# Tuning a nanobody against a YchJ family protein

The target, a YchJ family protein from Actinomycetes: SPTTKALYRERISAFVVGDAGYLLRTWHPATRPARLDVEGTADGPRWTGLEILTTTGGSAFHAEGTVAFRAHYTTADGPGVQEEHSRFLRHEGLWVYHSAL

The starting nanobody, numbered sequentially along its chain: QVQLQESGGGLVQAGGSLRLSCAVSGSSFSINPMDWYRQAPGKQRELVASLIQGPFTYYADSVKGRFTITRDNAKNTVYLQMNSLKPEDTAVYYCHARVTSRYDPDYSYDYWGQGTQVTVSS

Predicted starting complex, target first:
Amino acid sequence: SPTTKALYRERISAFVVGDAGYLLRTWHPATRPARLDVEGTADGPRWTGLEILTTTGGSAFHAEGTVAFRAHYTTADGPGVQEEHSRFLRHEGLWVYHSAL
Amino acid sequence: QVQLQESGGGLVQAGGSLRLSCAVSGSSFSINPMDWYRQAPGKQRELVASLIQGPFTYYADSVKGRFTITRDNAKNTVYLQMNSLKPEDTAVYYCHARVTSRYDPDYSYDYWGQGTQVTVSS
């Protein structure tokens, strides 16, 4: 995908289906987690909605992109909201997730 | 400089609950990943929970279903809600964050809090 918005949506899908390989391949080495437990996502917060608030860069002509979003979820203790401003970079020619701003 | 300050530890009976807090200072931006580790006497430090990217999390098998990691960006604070506590959860709990270099995104730095003691009596 040539855009960071599209990459973000693909990574969300990968979490839902448990494709750890895809997640790790699209994660910048400097920030990549040591462990992913994609089988454990069913026991954690459940997605109920995603709002993309703003984006910068992230097209084929950019070296960096950002996505600000609000993710709505539920847990056994009730609903919650997680906000993140995510940074994406080109690494070896491909878009990857880097970090939260 | 980023600084992490844990609080909320203490003594609790088995079956009880505690909520740990990790206040983040020295940065105007959210930091990912943010993790909770613990170290019991005579054991190696182990990863307990991680808030990796947005709503994506990791939990150690020993705490799944009992512990929940969350973040409040307005307060620059990460929480660990610990329910149904067991004596085996007794440990010093540490907050950990990875921060990237502003000058080179290929470098990152790890920051640790001082730790907070959790003791679960039977």
């Amino acid at each position: 995908s040539p855009t960071t918005k599209a990459l973000y949506r693909e990574r969300i899908s990968a979490f839902v289906v448990g494709d750890a390989g895809y997640l790790l391949r699209t994660w910048h080495p400097a920030t990549r987690p040591a462990r992913l437990d994609v089988e454990g996502t069913a026991d954690g917060p459940r997605w109920t909605g995603l709002e993309i608030l703003t984006t910068t860069g992230g097209s084929a002509f950019h070296a960096e992109g950002t996505v600000a979003f609000r993710a709505h979820y539920t847990t056994a203790d009730g609903p919650g909201v997680q906000e993140e401003h995510s940074r994406f970079l080109r690494h070896e020619g491909l878009w990857v997730y880097h970090s939260a701003l | 400089q980023v600084q992490l300050q844990e609080s909320g530890g203490g003594l609790v009976q088995a079956g009880g609950s505690l909520r740990l807090s990790c206040a983040v200072s020295g940065s105007s931006f959210s930091i990912n990943p943010m993790d909770w580790y613990r170290q019991a006497p005579g054991k190696q430090r182990e990863l307990v929970a991680s808030l990796i990217q947005g709503p994506f999390t990791y939990y150690a098998d020993s705490v799944k279903g009992r512990f929940t990691i969350t973040r409040d960006n307005a307060k620059n604070t990460v929480y660990l809600q610990m329910n149904s506590l067991k004596p085996e959860d007794t440990a010093v709990y540490y907050c950990h964050a990875r921060v990237t270099s502003r000058y080179d995104p290929d470098y990152s730095y790890d920051y640790w809090g001082q730790g907070t003691q959790v003791t679960v009596s039977s």

All structures and outcomes here are computed rather than measured, so read every binding effect as a prediction.

## 1. R98K and S108E

Problem: Do R98K and S108E strengthen the nanobody's hold on the target?

Solution: No, predicted binding gets weaker. In CDR3, R98 grazes the target's A30, T31 and R32, while S108 hydrogen-bonds to the A30 backbone. The variant cannot be placed reliably. Glutamate may suit that backbone less well than serine's hydroxyl does.

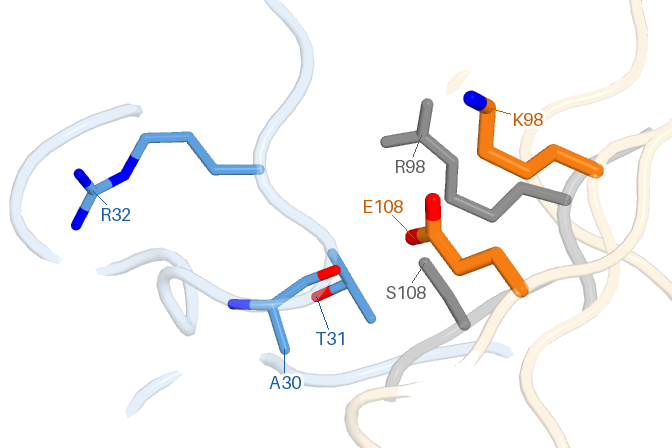
R98K and S108E near target A30, T31 and R32, with old side chains gray, new ones orange and target residues blue. Each close-up shows one of several predicted models, with close polar atoms joined by dashes; a bond that most other predictions lack is treated as absent in the text.

## 2. L51R, I52F and R98I

Problem: Quick sanity check on L51R, I52F and R98I: gain, loss, or wash?

Solution: A predicted loss. In CDR2, L51 has no lasting contact, while I52 rests against the target's W27, P33 and L36. The variant's position is too uncertain to show which change hurts.

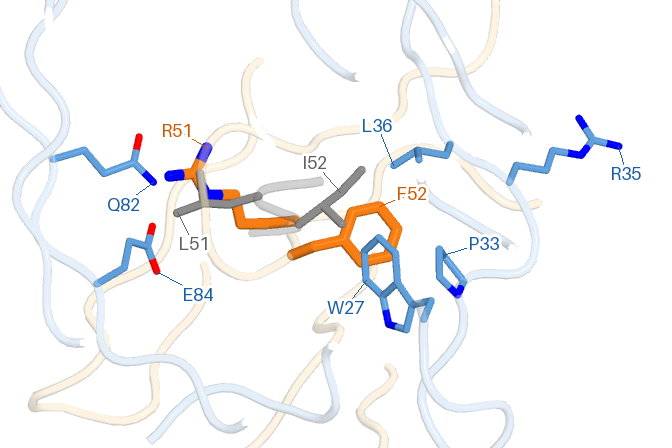
I52F and L51R with target W27, P33 and L36.

## 3. P55M and S108F

Problem: Does the P55M, S108F variant gain or lose affinity?

Solution: It is predicted to lose affinity, and no dependable complex emerges. CDR2's P55 normally sits against the target's W47 and A71. Methionine gives up proline's rigidity, and phenylalanine removes the hydroxyl at 108, so either could matter.

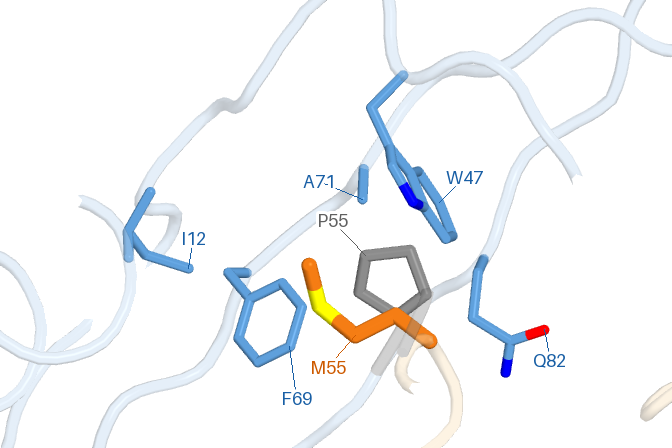
P55M with target W47, F69 and A71.

## 4. Q53V, P55V and Y58Q

Problem: Is binding lower or higher after Q53V, P55V and Y58Q?

Solution: Lower, by prediction. Q53 hydrogen-bonds to the target's R11 and touches Y97, while Y58 lies against the target's R35 and D37. The changes remove a polar amide and two rings from CDR2, leaving the binding geometry unresolved.

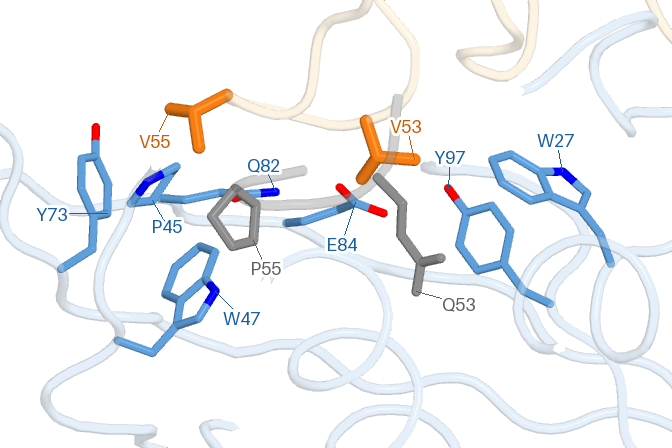
Q53V and P55V with target W47, E84 and Y97.

## 5. P33G, I52Y and G54S

Problem: Is the effect of P33G, I52Y and G54S positive, negative, or null?

Solution: Null, as modelled. Y52 keeps isoleucine's partners, so an aromatic ring can fit there. S54 retains glycine's backbone hydrogen bond to target E84 and adds a bond to Q82, while CDR1's G33 loses a faint touch on target T31. The nanobody shifts and Y58 leaves target D37, so gains and losses may cancel.

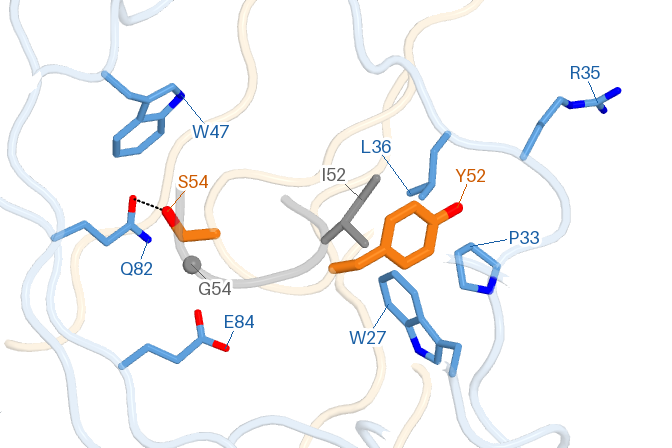
I52Y and G54S with target W27, L36, Q82 and E84.

## 6. I52V and P55E

Problem: Is pairing I52V with P55E favourable or unfavourable for binding?

Solution: Strongly unfavourable in the prediction, with no trustworthy placement. Valine shortens a hydrophobic contact, and glutamate brings charge to the spot beside the target's W47 and A71. Burying that charge is a plausible cost.

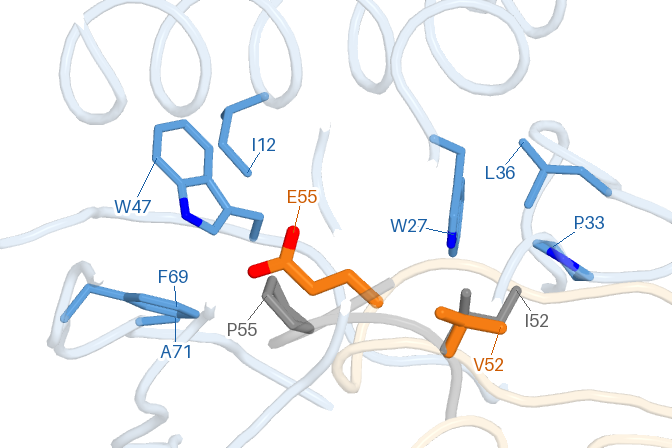
I52V and P55E with target W27, L36, W47 and A71.

## 7. I52L and S108V

Problem: Do I52L and S108V tighten the nanobody's grip?

Solution: No, predicted binding stays roughly where it was. L52 keeps target P33 but loses W27 and L36. V108 trades serine's hydrogen bond for a nonpolar contact with target A30, and the nanobody's S30 gains a bond to target S99. The hydroxyl at 108 appears dispensable.

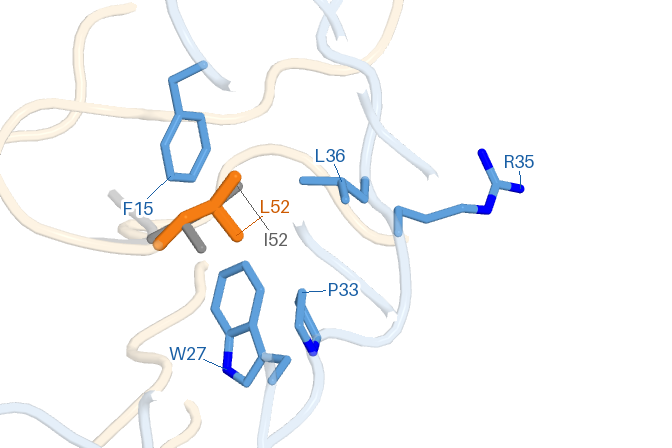
I52L with target W27, P33 and L36.

## 8. P55W, Y58Q and Y59H

Problem: Gain, loss, or wash for P55W, Y58Q and Y59H?

Solution: A computed loss, without a well-defined complex. Tryptophan may be too bulky for proline's place by target W47, and glutamine removes the ring beside target R35. Y59 has no persistent contact to lose at this stage.

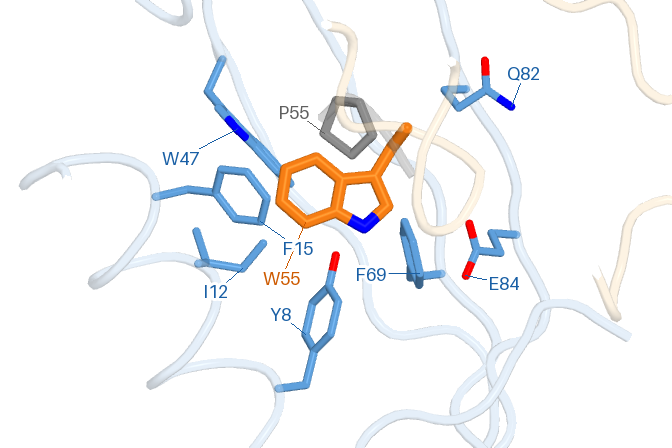
P55W, laid onto the earlier design's pose, with target F15, W47 and F69.

## 9. P55N and T100I

Problem: Does the P55N, T100I variant gain or lose affinity?

Solution: Neither; predicted affinity is about unchanged. N55 leaves the target's W47 and A71 and only brushes Q82. The nanobody moves, losing hydrogen bonds to target R11 and E84. In CDR3, I100 keeps threonine's contact with target H98 and adds T31, which may compensate.

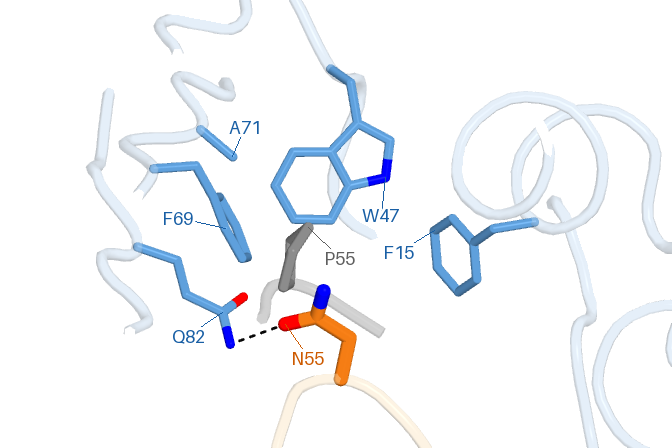
P55N with target W47, A71 and Q82.

## 10. P33A and G54P

Problem: Is binding lower or higher after P33A and G54P?

Solution: Much higher, by prediction, and both changes carry forward in the best design so far. Glycine 54 offers only a backbone hydrogen bond to target E84. Proline gives that up but nestles against the target's W47, A71, Q82 and E84, plausibly filling space on these strands while stiffening CDR2.

A33 makes no lasting contact, but it could help by freeing CDR1. As the nanobody resettles, its S30 bonds to target S99 and its I31 pairs backbones with target A100, while Q53 lets go of target R11. Neither change is tested alone.

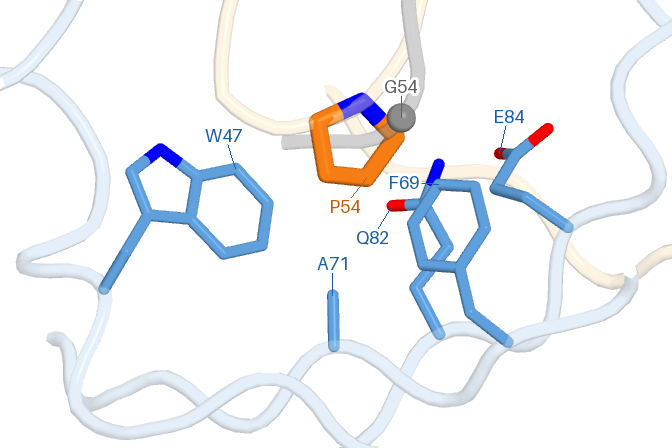
G54P with target W47, F69, A71, Q82 and E84.

## 11. R102G and D106G

Problem: Is the effect of R102G and D106G positive, negative, or null?

Solution: Sharply negative in the model, which cannot settle on a placement. R102 leans on the target's L101, and D106 now only skims its H28 and A30. Beyond removing these contacts, the glycines may make CDR3 too floppy.

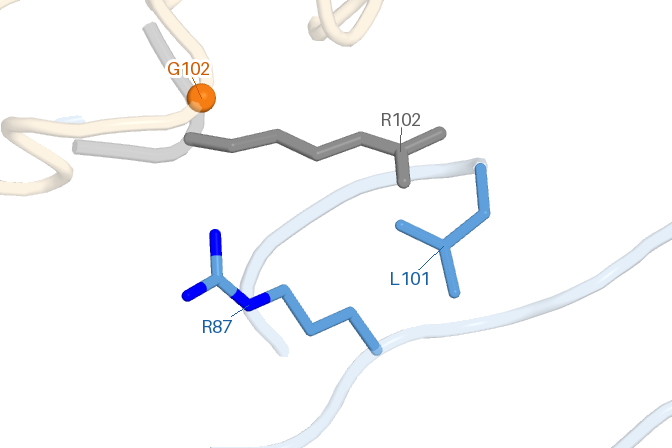
R102G with target R87 and L101.

## 12. S28I, R102L and Y103D

Problem: Are S28I, R102L and Y103D together favourable or unfavourable?

Solution: Neither; the prediction looks neutral. Positions 28 and 103 stay clear of the target. L102 swaps arginine's contact with target L101 for a backbone hydrogen bond to R87. Possibly offsetting this, Q53 loses a bond to target Y97 and P54 slips off target A71.

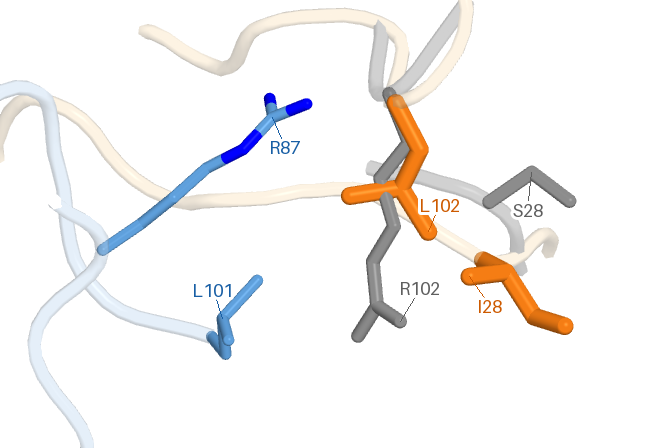
R102L and S28I with target R87 and L101.

## 13. R102L, Y107V and S108P

Problem: Do R102L, Y107V and S108P strengthen the nanobody's hold?

Solution: Yes, predicted binding strengthens, and all three join the best design so far. L102 again bonds through its backbone to target R87, this time without the CDR2 losses. V107 drops tyrosine's faint touch on target A30, and P108 merely grazes A30 where serine made a hydrogen bond. Proline may steady CDR3, but the credit belongs to the set.

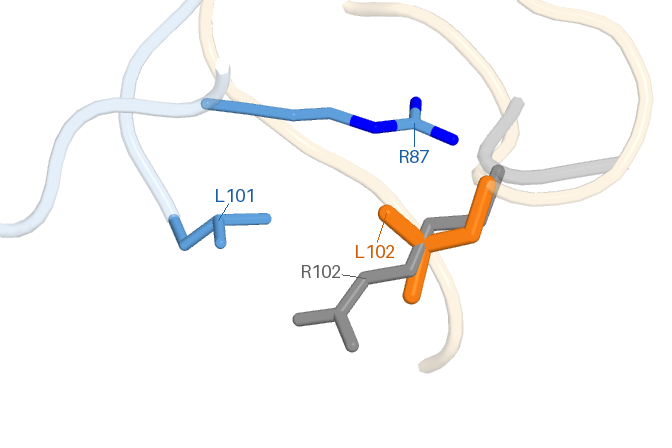
R102L with target R87 and L101.

## 14. S28I and S101E

Problem: Quick check on S28I and S101E: gain, loss, or wash?

Solution: A large predicted loss. I28 stays off the target, and E101 only brushes target R87, just as serine does. Elsewhere, D106 gains a hydrogen bond to target H28 and framework N83 loses one to target D77. These contacts do not explain so large a drop.

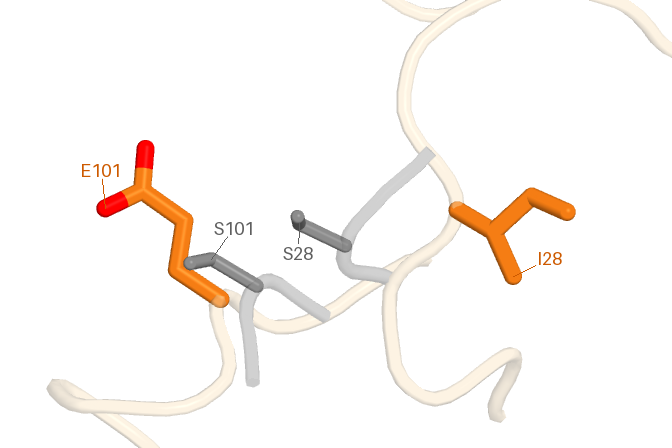
S101E and S28I, with no target residue close enough to be drawn.

## 15. N32Y, Y58H and Y59R

Problem: Does the N32Y, Y58H, Y59R variant gain or lose affinity?

Solution: It is expected to lose a great deal, and its placement is unclear. N32 sits against target T31, Y58 against target R35, and Y59 now against the target's G44 and P45. Crowding CDR1 or removing CDR2's tyrosine rings could each contribute.

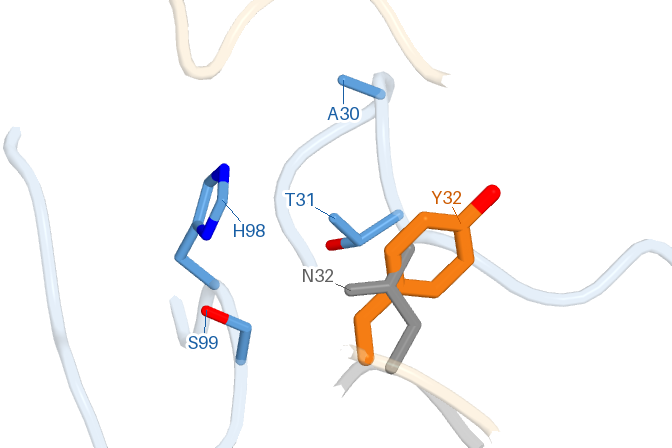
N32Y with target A30, T31, H98 and S99.

## 16. I31L, N32Q and Y59R

Problem: Is binding lower or higher after I31L, N32Q and Y59R?

Solution: Much lower, as computed. L31 and Q32 keep their predecessors' contacts. R59 leaves the target's G44 and P45 for a salt bridge with D43 and a backbone hydrogen bond to D37. Meanwhile, P54 loses target A71 and Q53 trades its bond to target Y97 for R11. An exposed salt bridge may not repay the lost packing, although both Y59R designs also alter N32.

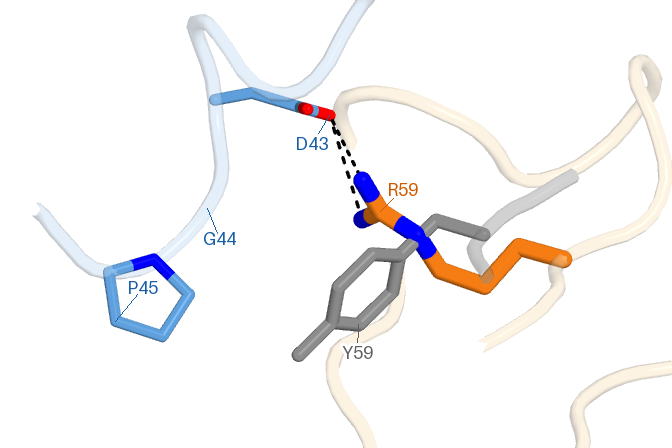
Y59R with target D43, G44 and P45.

## 17. F56Y and L102E

Problem: Is the effect of F56Y and L102E positive, negative, or null?

Solution: Strongly negative in the prediction. Y56 keeps phenylalanine's neighbours, the target's F15, L23, W27 and L36, but brings a hydroxyl into that greasy pocket, which may be costly. E102 loses the bond to target R87. Despite new hydrogen bonds to the target's R35 and D37, I31 unpairs from target A100 and P54 leaves target F69 and Q82.

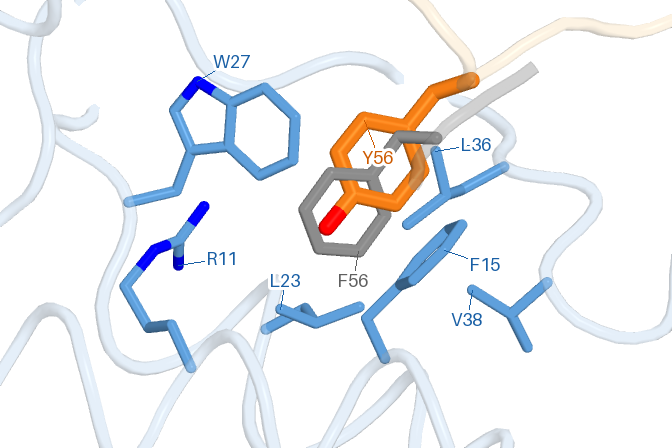
F56Y with target F15, L23, W27 and L36.

## What this target wants

Design 13 is the overall best, carrying P33A, G54P, R102L, Y107V and S108P. It is predicted to bind far better than the start, with moderate confidence in the modelled interface.

Final sequence: QVQLQESGGGLVQAGGSLRLSCAVSGSSFSINAMDWYRQAPGKQRELVASLIQPPFTYYADSVKGRFTITRDNAKNTVYLQMNSLKPEDTAVYYCHARVTSLYDPDVPYDYWGQGTQVTVSS

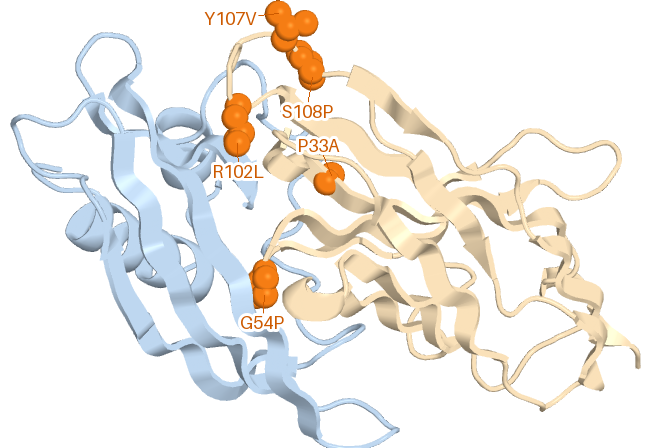
The whole final complex, with the target pale blue, the nanobody pale orange and side chains that differ from the start as orange spheres.

The predictions favor a rigid, hydrophobic CDR2 tip: P54 and P55 around target W47, and F56 among the target's F15, L23, W27 and L36. Beside it, they favor a sizeable hydrophobic residue at 52, a hydrogen-bonding Q53, and tyrosines at 58 and 59.

On the flanks, they favor backbone hydrogen bonds from I31 to target A100, L102 to target R87, and P105 to target H98. Position 108 accepts compact nonpolar side chains. The framework also contributes, including a salt bridge from R71 to target E84.

The predictions disfavor charge or bulk at 55, a hydroxyl at 56, arginine at 59, larger residues at 32, glutamate at 101 or 102, and added glycines in CDR3. Each warning comes from combined changes, so none is pinned to a single residue.